A binding site built largely from helices poses a mixed chemical problem. Here, leucines, valines and aromatic rings lie among polar and charged side chains, so a binder has to cover greasy surface without stranding groups that need water or a hydrogen-bond partner. The target is a DUF5105 domain-containing protein from Listeria aquatica, possibly a single domain of it, and the binder is a nanobody.

Target: MGLRKKKITQLNQKFIAHLKKTTSYTVDVKKESNKEAVVSVNVKGLDLNDKAVQAKTDELVKNVESKITADSTDDEMKKLVNQTSFEMLEYIYLNSPAKKKETKVTLRLKRDEDNHEKWEIKNETEFFEKLYAAFGL

Starting nanobody: EVQLVESGGGQVETGGSLRLSCQASGSTSIIVVMAWFRQRPGKEREFVATIDYLGRLKTYGSSVKGRFTISRDNAKSTVYLQMNSLKPEDTAVYYCYALGFTGESWGQGTQVTVSS

In silico complex, binder last:
């Protein structure tokens, strides 16, 4: 249990480093007034469907298929699939390149009624859902 | 904690088809594996099918291979089991299963009954 948590923490650190190195975003103010603003966040996130990455994960699938025999039990197959699925996901998130095309995510802001120097997000839930998806998260 | 809700169970004649759905909710972490298990009357719960996050690694229990197809829609956090050429032996409670970085989760099950 402790060793498993240590591996997960190290994996997260590697993933964050890869994400920072590989993905990018730009910000483009589309409209701005005294009370409202519309901002486009343009994201080049991870390409989870990259062909080179797919070729590697296809190789892992073929390796699993070669290990399954007529004598394999359901428990052995489950364990092998689980282990391989984690390996595939680790590879994808540590090796996927950035997408070539941007994904535009709209941020809608309004002035805070109690503090005119602050902005509030009008579409907070929708914005973060789309933002995470645009990064490949 | 991931919550799993199955649907699509019911009664069908031998040779018929059903499609089960399982929707996952309540977690922000990636669900690495989703699967279906079943418990036939008087038997232990048994493996039916599994699918990885990308939908590329799929395996099936020997009794259902060629008849059942598992698929996954990550945008909806949903896994499907298409069951064709159903037999009375497929009568069981079907359970959805998910494995993520935080552990395993099971659904409450949906009854499938295949009549002669």
């Amino acid at each position: 249990m402790g060793l498993r948590k240590k591996k997960i923490t190290q994996l997260n650190q590697k993933f964050i480093a890869h994400l920072k190195k590989t993905t990018s975003y730009t910000v483009d103010v589309k409209k701005e007034s005294n009370k409202e603003a519309v901002v486009s966040v343009n994201v080049k996130g991870l390409d989870l469907n990259d062909k080179a990455v797919q070729a590697k994960t296809d190789e892992l699938v073929k390796n699993v298929e070669s290990k399954i025999t007529a004598d394999s039990t359901d428990d052995e197959m489950k364990k092998l699939v689980n282990q391989t699925s984690f390996e595939m996901l680790e590879y994808i998130y540590l090796n996927s390149p950035a997408k070539k095309k941007e994904t535009k995510v709209t941020l809608r802001l309004k002035r805070d009624e109690d503090n005119h120097e602050k902005w509030e997000i009008k579409n907070e839930t929708e914005f973060f859902e789309k933002l995470y998806a645009a990064f490949g998260l | 904690e991931v919550q799993l809700v199955e649907s699509g169970g019911g009664q069908v004649e031998t040779g018929g088809s059903l499609r089960l759905s399982c929707q996952a909710s309540g977690s922000t972490s990636i669900i690495v594996v989703m699967a279906w298990f079943r418990q036939r009357p008087g038997k232990e719960r048994e493996f039916v099918a599994t699918i990885d996050y990308l939908g590329r690694l799929k395996t099936y229990g020997s009794s259902v291979k060629g008849r059942f197809t598992i698929s996954r829609d990550n945008a909806k956090s949903t896994v499907y089991l298409q069951m064709n050429s159903l037999k009375p032996e497929d009568t069981a409670v079907y359970y959805c299963y998910a494995l993520g970085f935080t552990g395993e989760s099971w659904g409450q099950g949906t009854q499938v009954t295949v009549s002669s």

All structures and all verdicts on binding are computed, and none is measured. Residues are numbered sequentially along each chain, without an antibody numbering scheme. Every mutation is in the binder, and each mutant is compared with the parent sequence, the best design so far.

## Position 104

Q: E104 in CDR3 has no steady contact with the target. What does E104->R do?

A: The mutant is inferior by the score, and no reliable pose emerges. Target K78 is nearby, so reversing the charge may introduce repulsion.

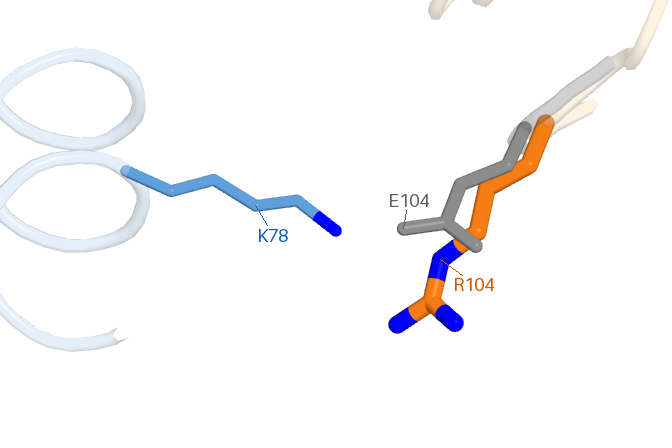
E104->R laid onto the parent's pose near target K78, with the old side chain gray, the new one orange and target residues blue. These views use one predicted model apiece and draw its polar contacts as dashes; some don't hold up in repeat predictions, and the text doesn't count them.

## Position 59

Q: T59 in CDR2 rests against target V81. How does T59->A fare?

A: It is superior by the score and becomes the parent sequence. Alanine only grazes V81, while binder R56 gains packing and a hydrogen bond with target T57. The benefit may come from that small rearrangement.

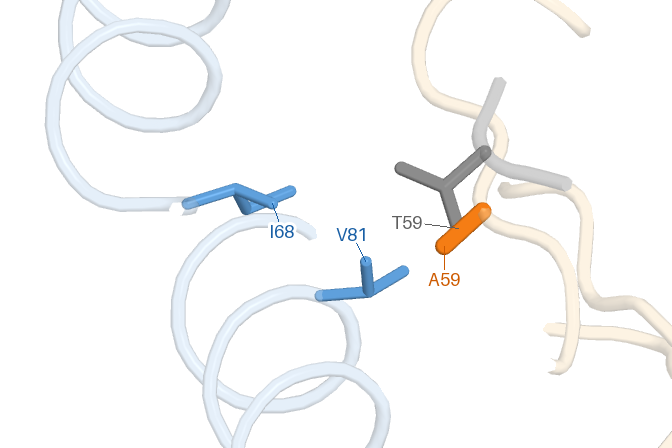
T59->A with target I68 and V81.

## Position 54

Q: L54 in CDR2 lies against target I92. What happens with L54->V?

A: The result is inferior by the score. Valine meets target M88 instead, and probably lacks the reach to cover this hydrophobic patch.

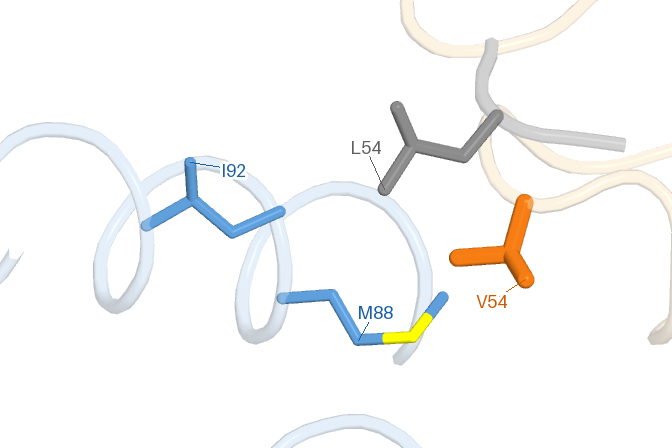
L54->V with target M88 and I92.

## Positions 53 and 101

Q: Y53 in CDR2 contacts target L89, and F101 in CDR3 contacts target L3, L11, F86 and L89. What about Y53->R/F101->Q?

A: This mutant is far inferior by the score, and the pose shifts. R53 only brushes target Y93, and Q101 packs only against target I8. Losing a ring from a greasy cluster is a plausible cause, though the paired mutations cannot be separated here.

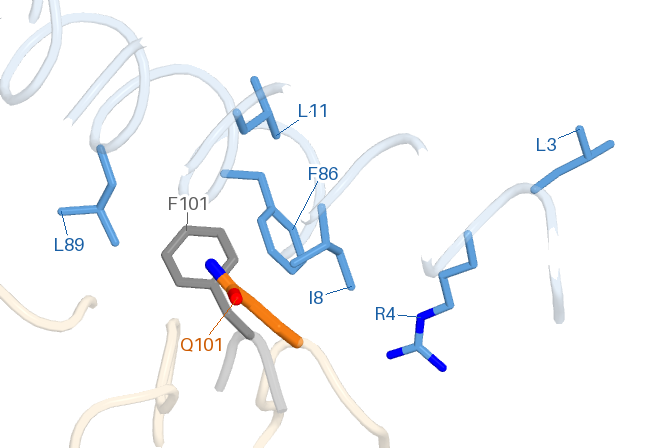
F101->Q with target L3, R4, I8, L11, F86 and L89.

## Position 101

Q: F101->Y adds a hydroxyl to the ring that touches target L3, L11, F86 and L89. Does it matter?

A: The two are about level by the score, and the parent sequence stays. Tyrosine keeps L11 and F86 and hydrogen-bonds to target E90, but gives up L3 and L89. The gain and losses may cancel.

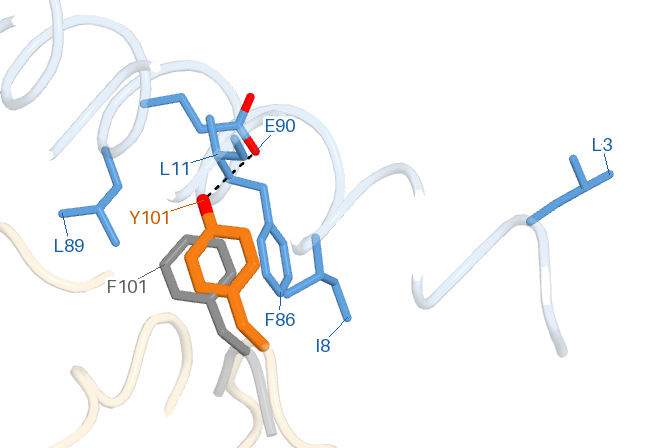
F101->Y with target L3, I8, L11, F86, L89 and E90.

## Positions 32 and 100

Q: V32 in CDR1 sits against target S85 and F86, and G100 in CDR3 skims F86. What follows from V32->K/G100->S?

A: The pair is far inferior by the score, with no dependable pose. Lysine may bury a charge against the aromatic ring, or serine may restrict a loop that needs glycine's flexibility.

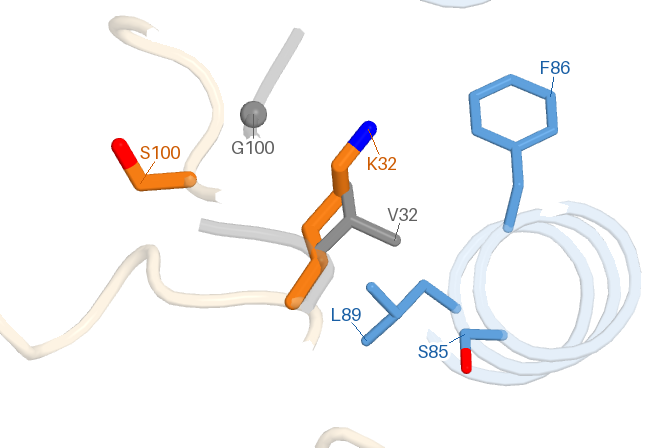
V32->K/G100->S with target S85, F86 and L89.

## Position 52

Q: D52 in CDR2 lightly touches target S85 and M88. What does D52->I bring?

A: By the score it is far inferior, and the binder cannot be placed with confidence. Such faint contacts do not explain the loss. Perhaps aspartate supports the loop's shape, or the branched isoleucine does not fit.

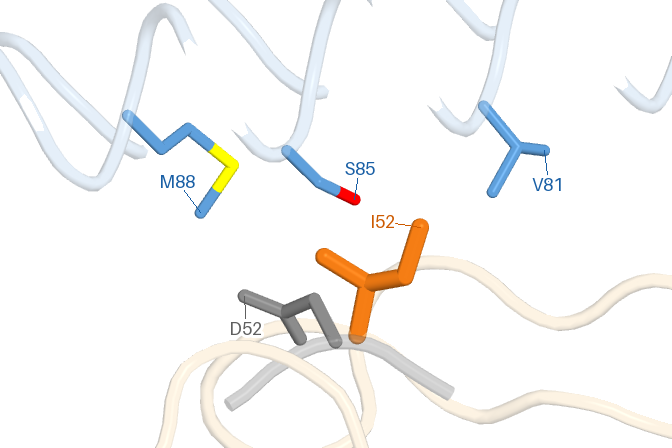
D52->I with target V81, S85 and M88.

## Positions 33 and 54

Q: V33 in CDR1 touches target N82, and L54 touches target I92. How does V33->N/L54->F compare?

A: This combination is superior by the score, and both mutations carry forward. N33 hydrogen-bonds to N82, while F54 spreads across target M88, L89, I92 and Y93. An amide paired with an amide and a broad ring on a hydrophobic patch both make chemical sense, but neither can take sole credit.

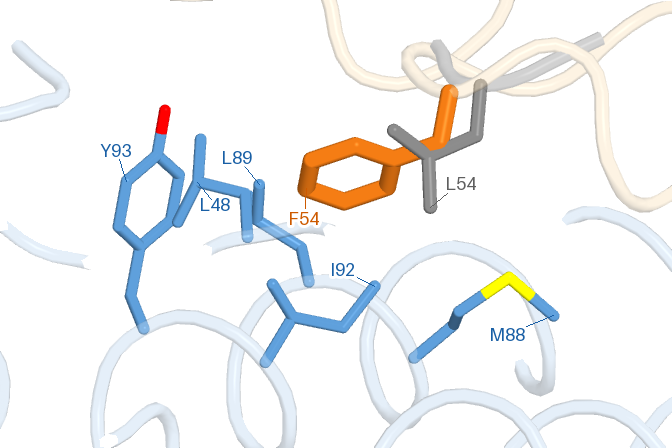
L54->F with target L48, M88, L89, I92 and Y93.

## Position 56

Q: R56 in CDR2 hydrogen-bonds to target N49, T57 and the L48 backbone, and leans on target M88. What is the effect of R56->S?

A: The mutant proves far inferior by the score. The pose moves, and serine makes only glancing contact with target V61. It is presumably too short to reach arginine's partners.

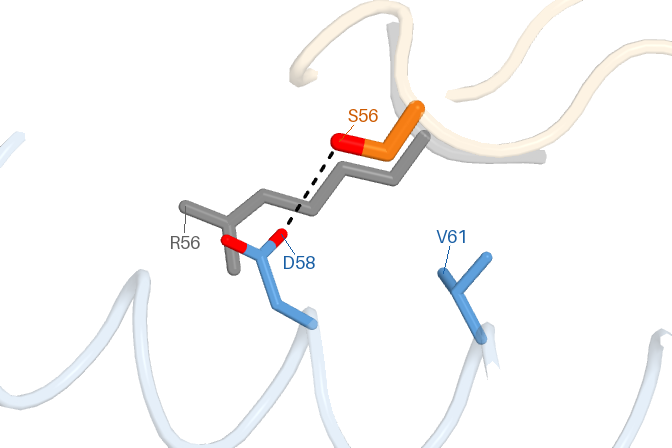
R56->S with target D58 and V61, the old binder laid onto the new pose.

## Positions 59 and 102

Q: A59 grazes target V81, and T102 in CDR3 grazes target R4. Where does A59->T/T102->D land?

A: It comes out superior by the score and is the new parent sequence. The restored threonine lightly touches target V64, I68, M77 and V81, while D102 has no steady contact. Attraction to the target's basic N-terminal stretch might help, but the contacts do not settle it. Since threonine earlier lost to alanine, position 59 shows no consistent preference.

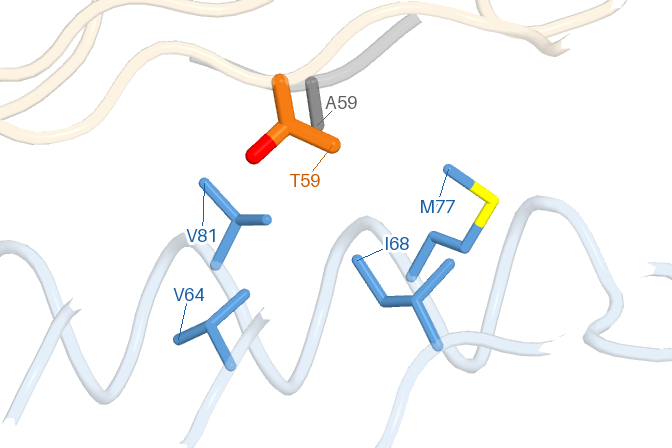
A59->T with target V64, I68, M77 and V81.

## Positions 56 and 99

Q: R56 now bonds to the target's L48 backbone and lies along target M88 and I92, while L99 in CDR3 contacts target N82 and F86. What does R56->K/L99->Y change?

A: The mutant is comparable by the score, so neither mutation is kept. K56 forms a salt bridge with target D58 and hydrogen bonds with target Q54 and T57. Y99 retains N82 but loses F86. Lysine, also long and positive, seems able to stand in for arginine in this pairing.

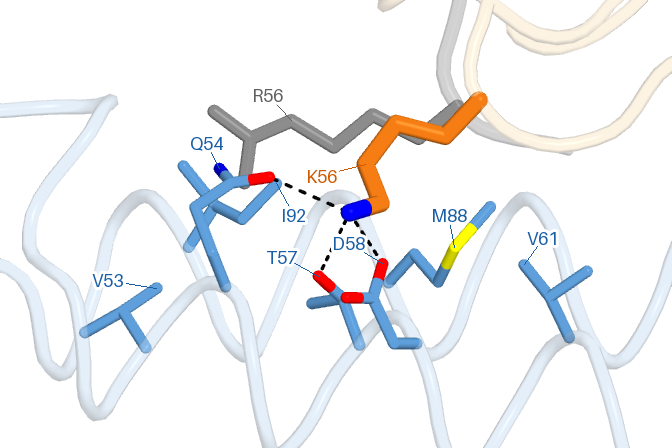
R56->K with target V53, Q54, T57, D58, V61, M88 and I92.

## Positions 56 and 97

Q: R56 has those same partners, and Y97 in CDR3 packs against target K78 and hydrogen-bonds to target N82. How does R56->N/Y97->F do?

A: The outcome is far inferior by the score. N56 merely skirts target T57, D58 and V61, and F97 has no steady contact. The shorter, neutral side chain echoes the serine result, although the missing tyrosine hydroxyl may also count.

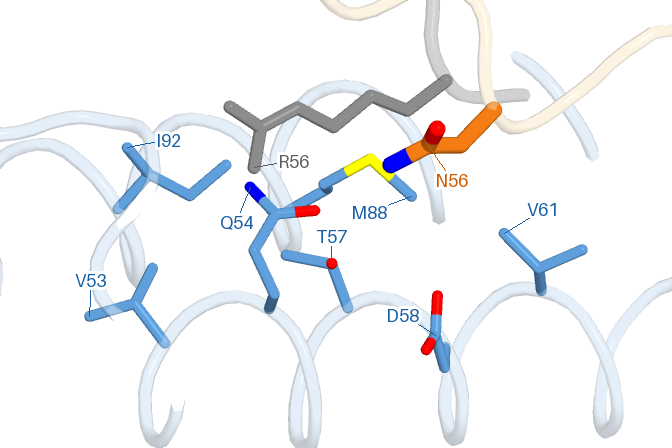
R56->N with target V53, Q54, T57, D58, V61, M88 and I92.

## Position 53

Q: Y53 rests on target L89. What does Y53->R do on its own?

A: It is superior by the score and joins the parent sequence. Arginine keeps the L89 contact and adds a hydrogen bond to target Y93, probably using its carbon chain for one and its polar tip for the other. This casts suspicion on F101->Q in the earlier pair, though the parent has since changed.

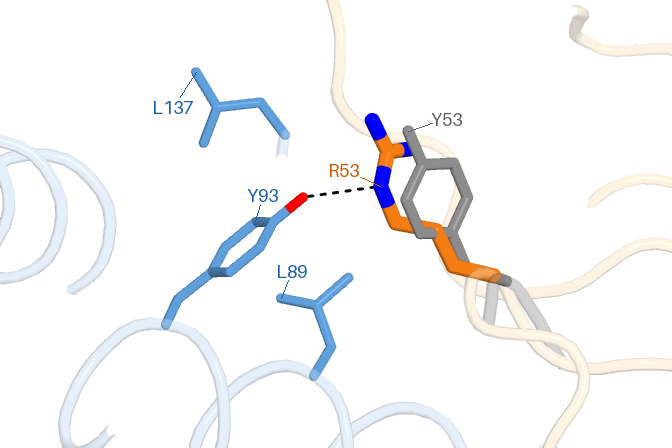
Y53->R with target L89, Y93 and L137.

## Positions 52 and 101

Q: D52 skims target S85 and M88, and F101 now nestles among target I8, N12, F15, F86 and L89. What comes of D52->H/F101->Y?

A: By the score, the mutant is far inferior. Yet H52 bonds to the S85 backbone and packs against S85, M88 and L89, and Y101 again bonds to target E90, while losing N12 and F15. F101->Y was neutral in an earlier parent and D52->I was costly, so replacing the aspartate is the likelier cause. Extra contacts do not guarantee a better design.

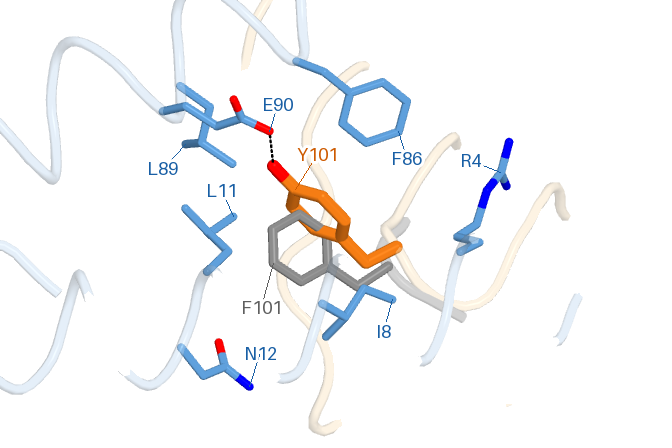
F101->Y with target R4, I8, L11, N12, F86, L89 and E90.

## Positions 102 and 103

Q: In CDR3, D102 has no steady contact and G103 brushes target R4. What is the verdict on D102->E/G103->L?

A: This pair is far inferior by the score. E102 just reaches target I8, and L103 finds no lasting partner. The contacts explain little, but replacing glycine may strain the loop.

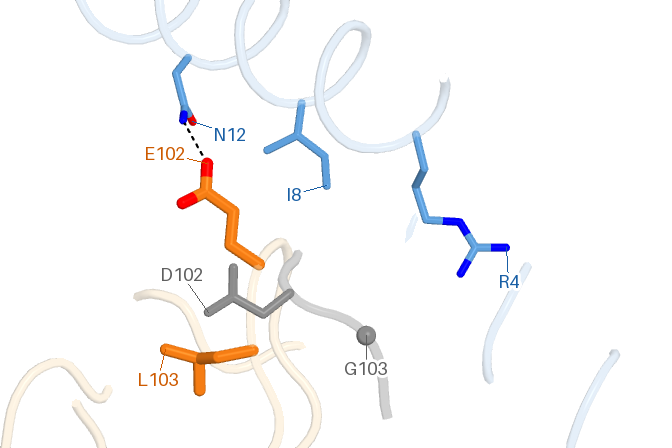
D102->E/G103->L with target R4, I8 and N12.

## The resulting design

The best design is the Y53->R mutant, which differs from the start by V33->N/Y53->R/L54->F/T102->D. It is far superior to the start by the score, and its predicted interface is confident.

Final nanobody: EVQLVESGGGQVETGGSLRLSCQASGSTSIIVNMAWFRQRPGKEREFVATIDRFGRLKTYGSSVKGRFTISRDNAKSTVYLQMNSLKPEDTAVYYCYALGFDGESWGQGTQVTVSS

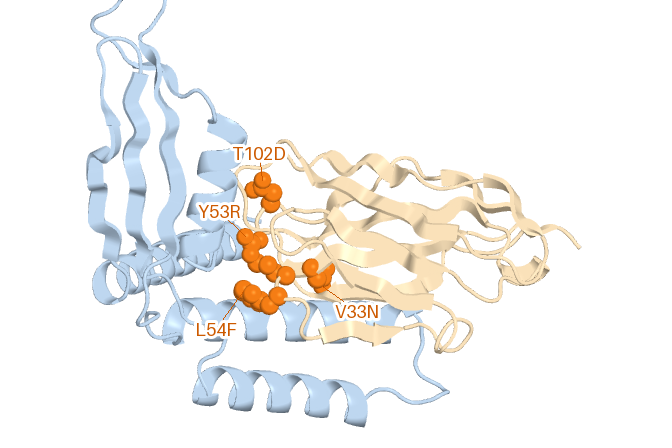
The final complex, with the target pale blue, the binder pale orange and side chains that differ from the start as orange spheres.

## What this target wants

The predictions favor aromatic rings on two hydrophobic patches: binder F54 against target L48, L89, I92 and Y93, and binder F101 against target I8, F15, F86 and L89. Binder V32 and L57 add nonpolar packing along the target's helices.

Around these, the favored design matches polar partners. Binder N33 and Y97 hydrogen-bond to target N82, binder R53 reaches target Y93, and binder E104 forms a salt bridge with target K78. Position 56 appears to need a long, positive side chain.

The predictions argue against shrinking binder positions 54 or 56, reversing the charge at 104, or replacing D52 with a bulkier residue. On the less certain evidence of paired mutations, they also discourage lysine at 32, glutamine at 101, phenylalanine at 97 and replacing the CDR3 glycines at 100 and 103.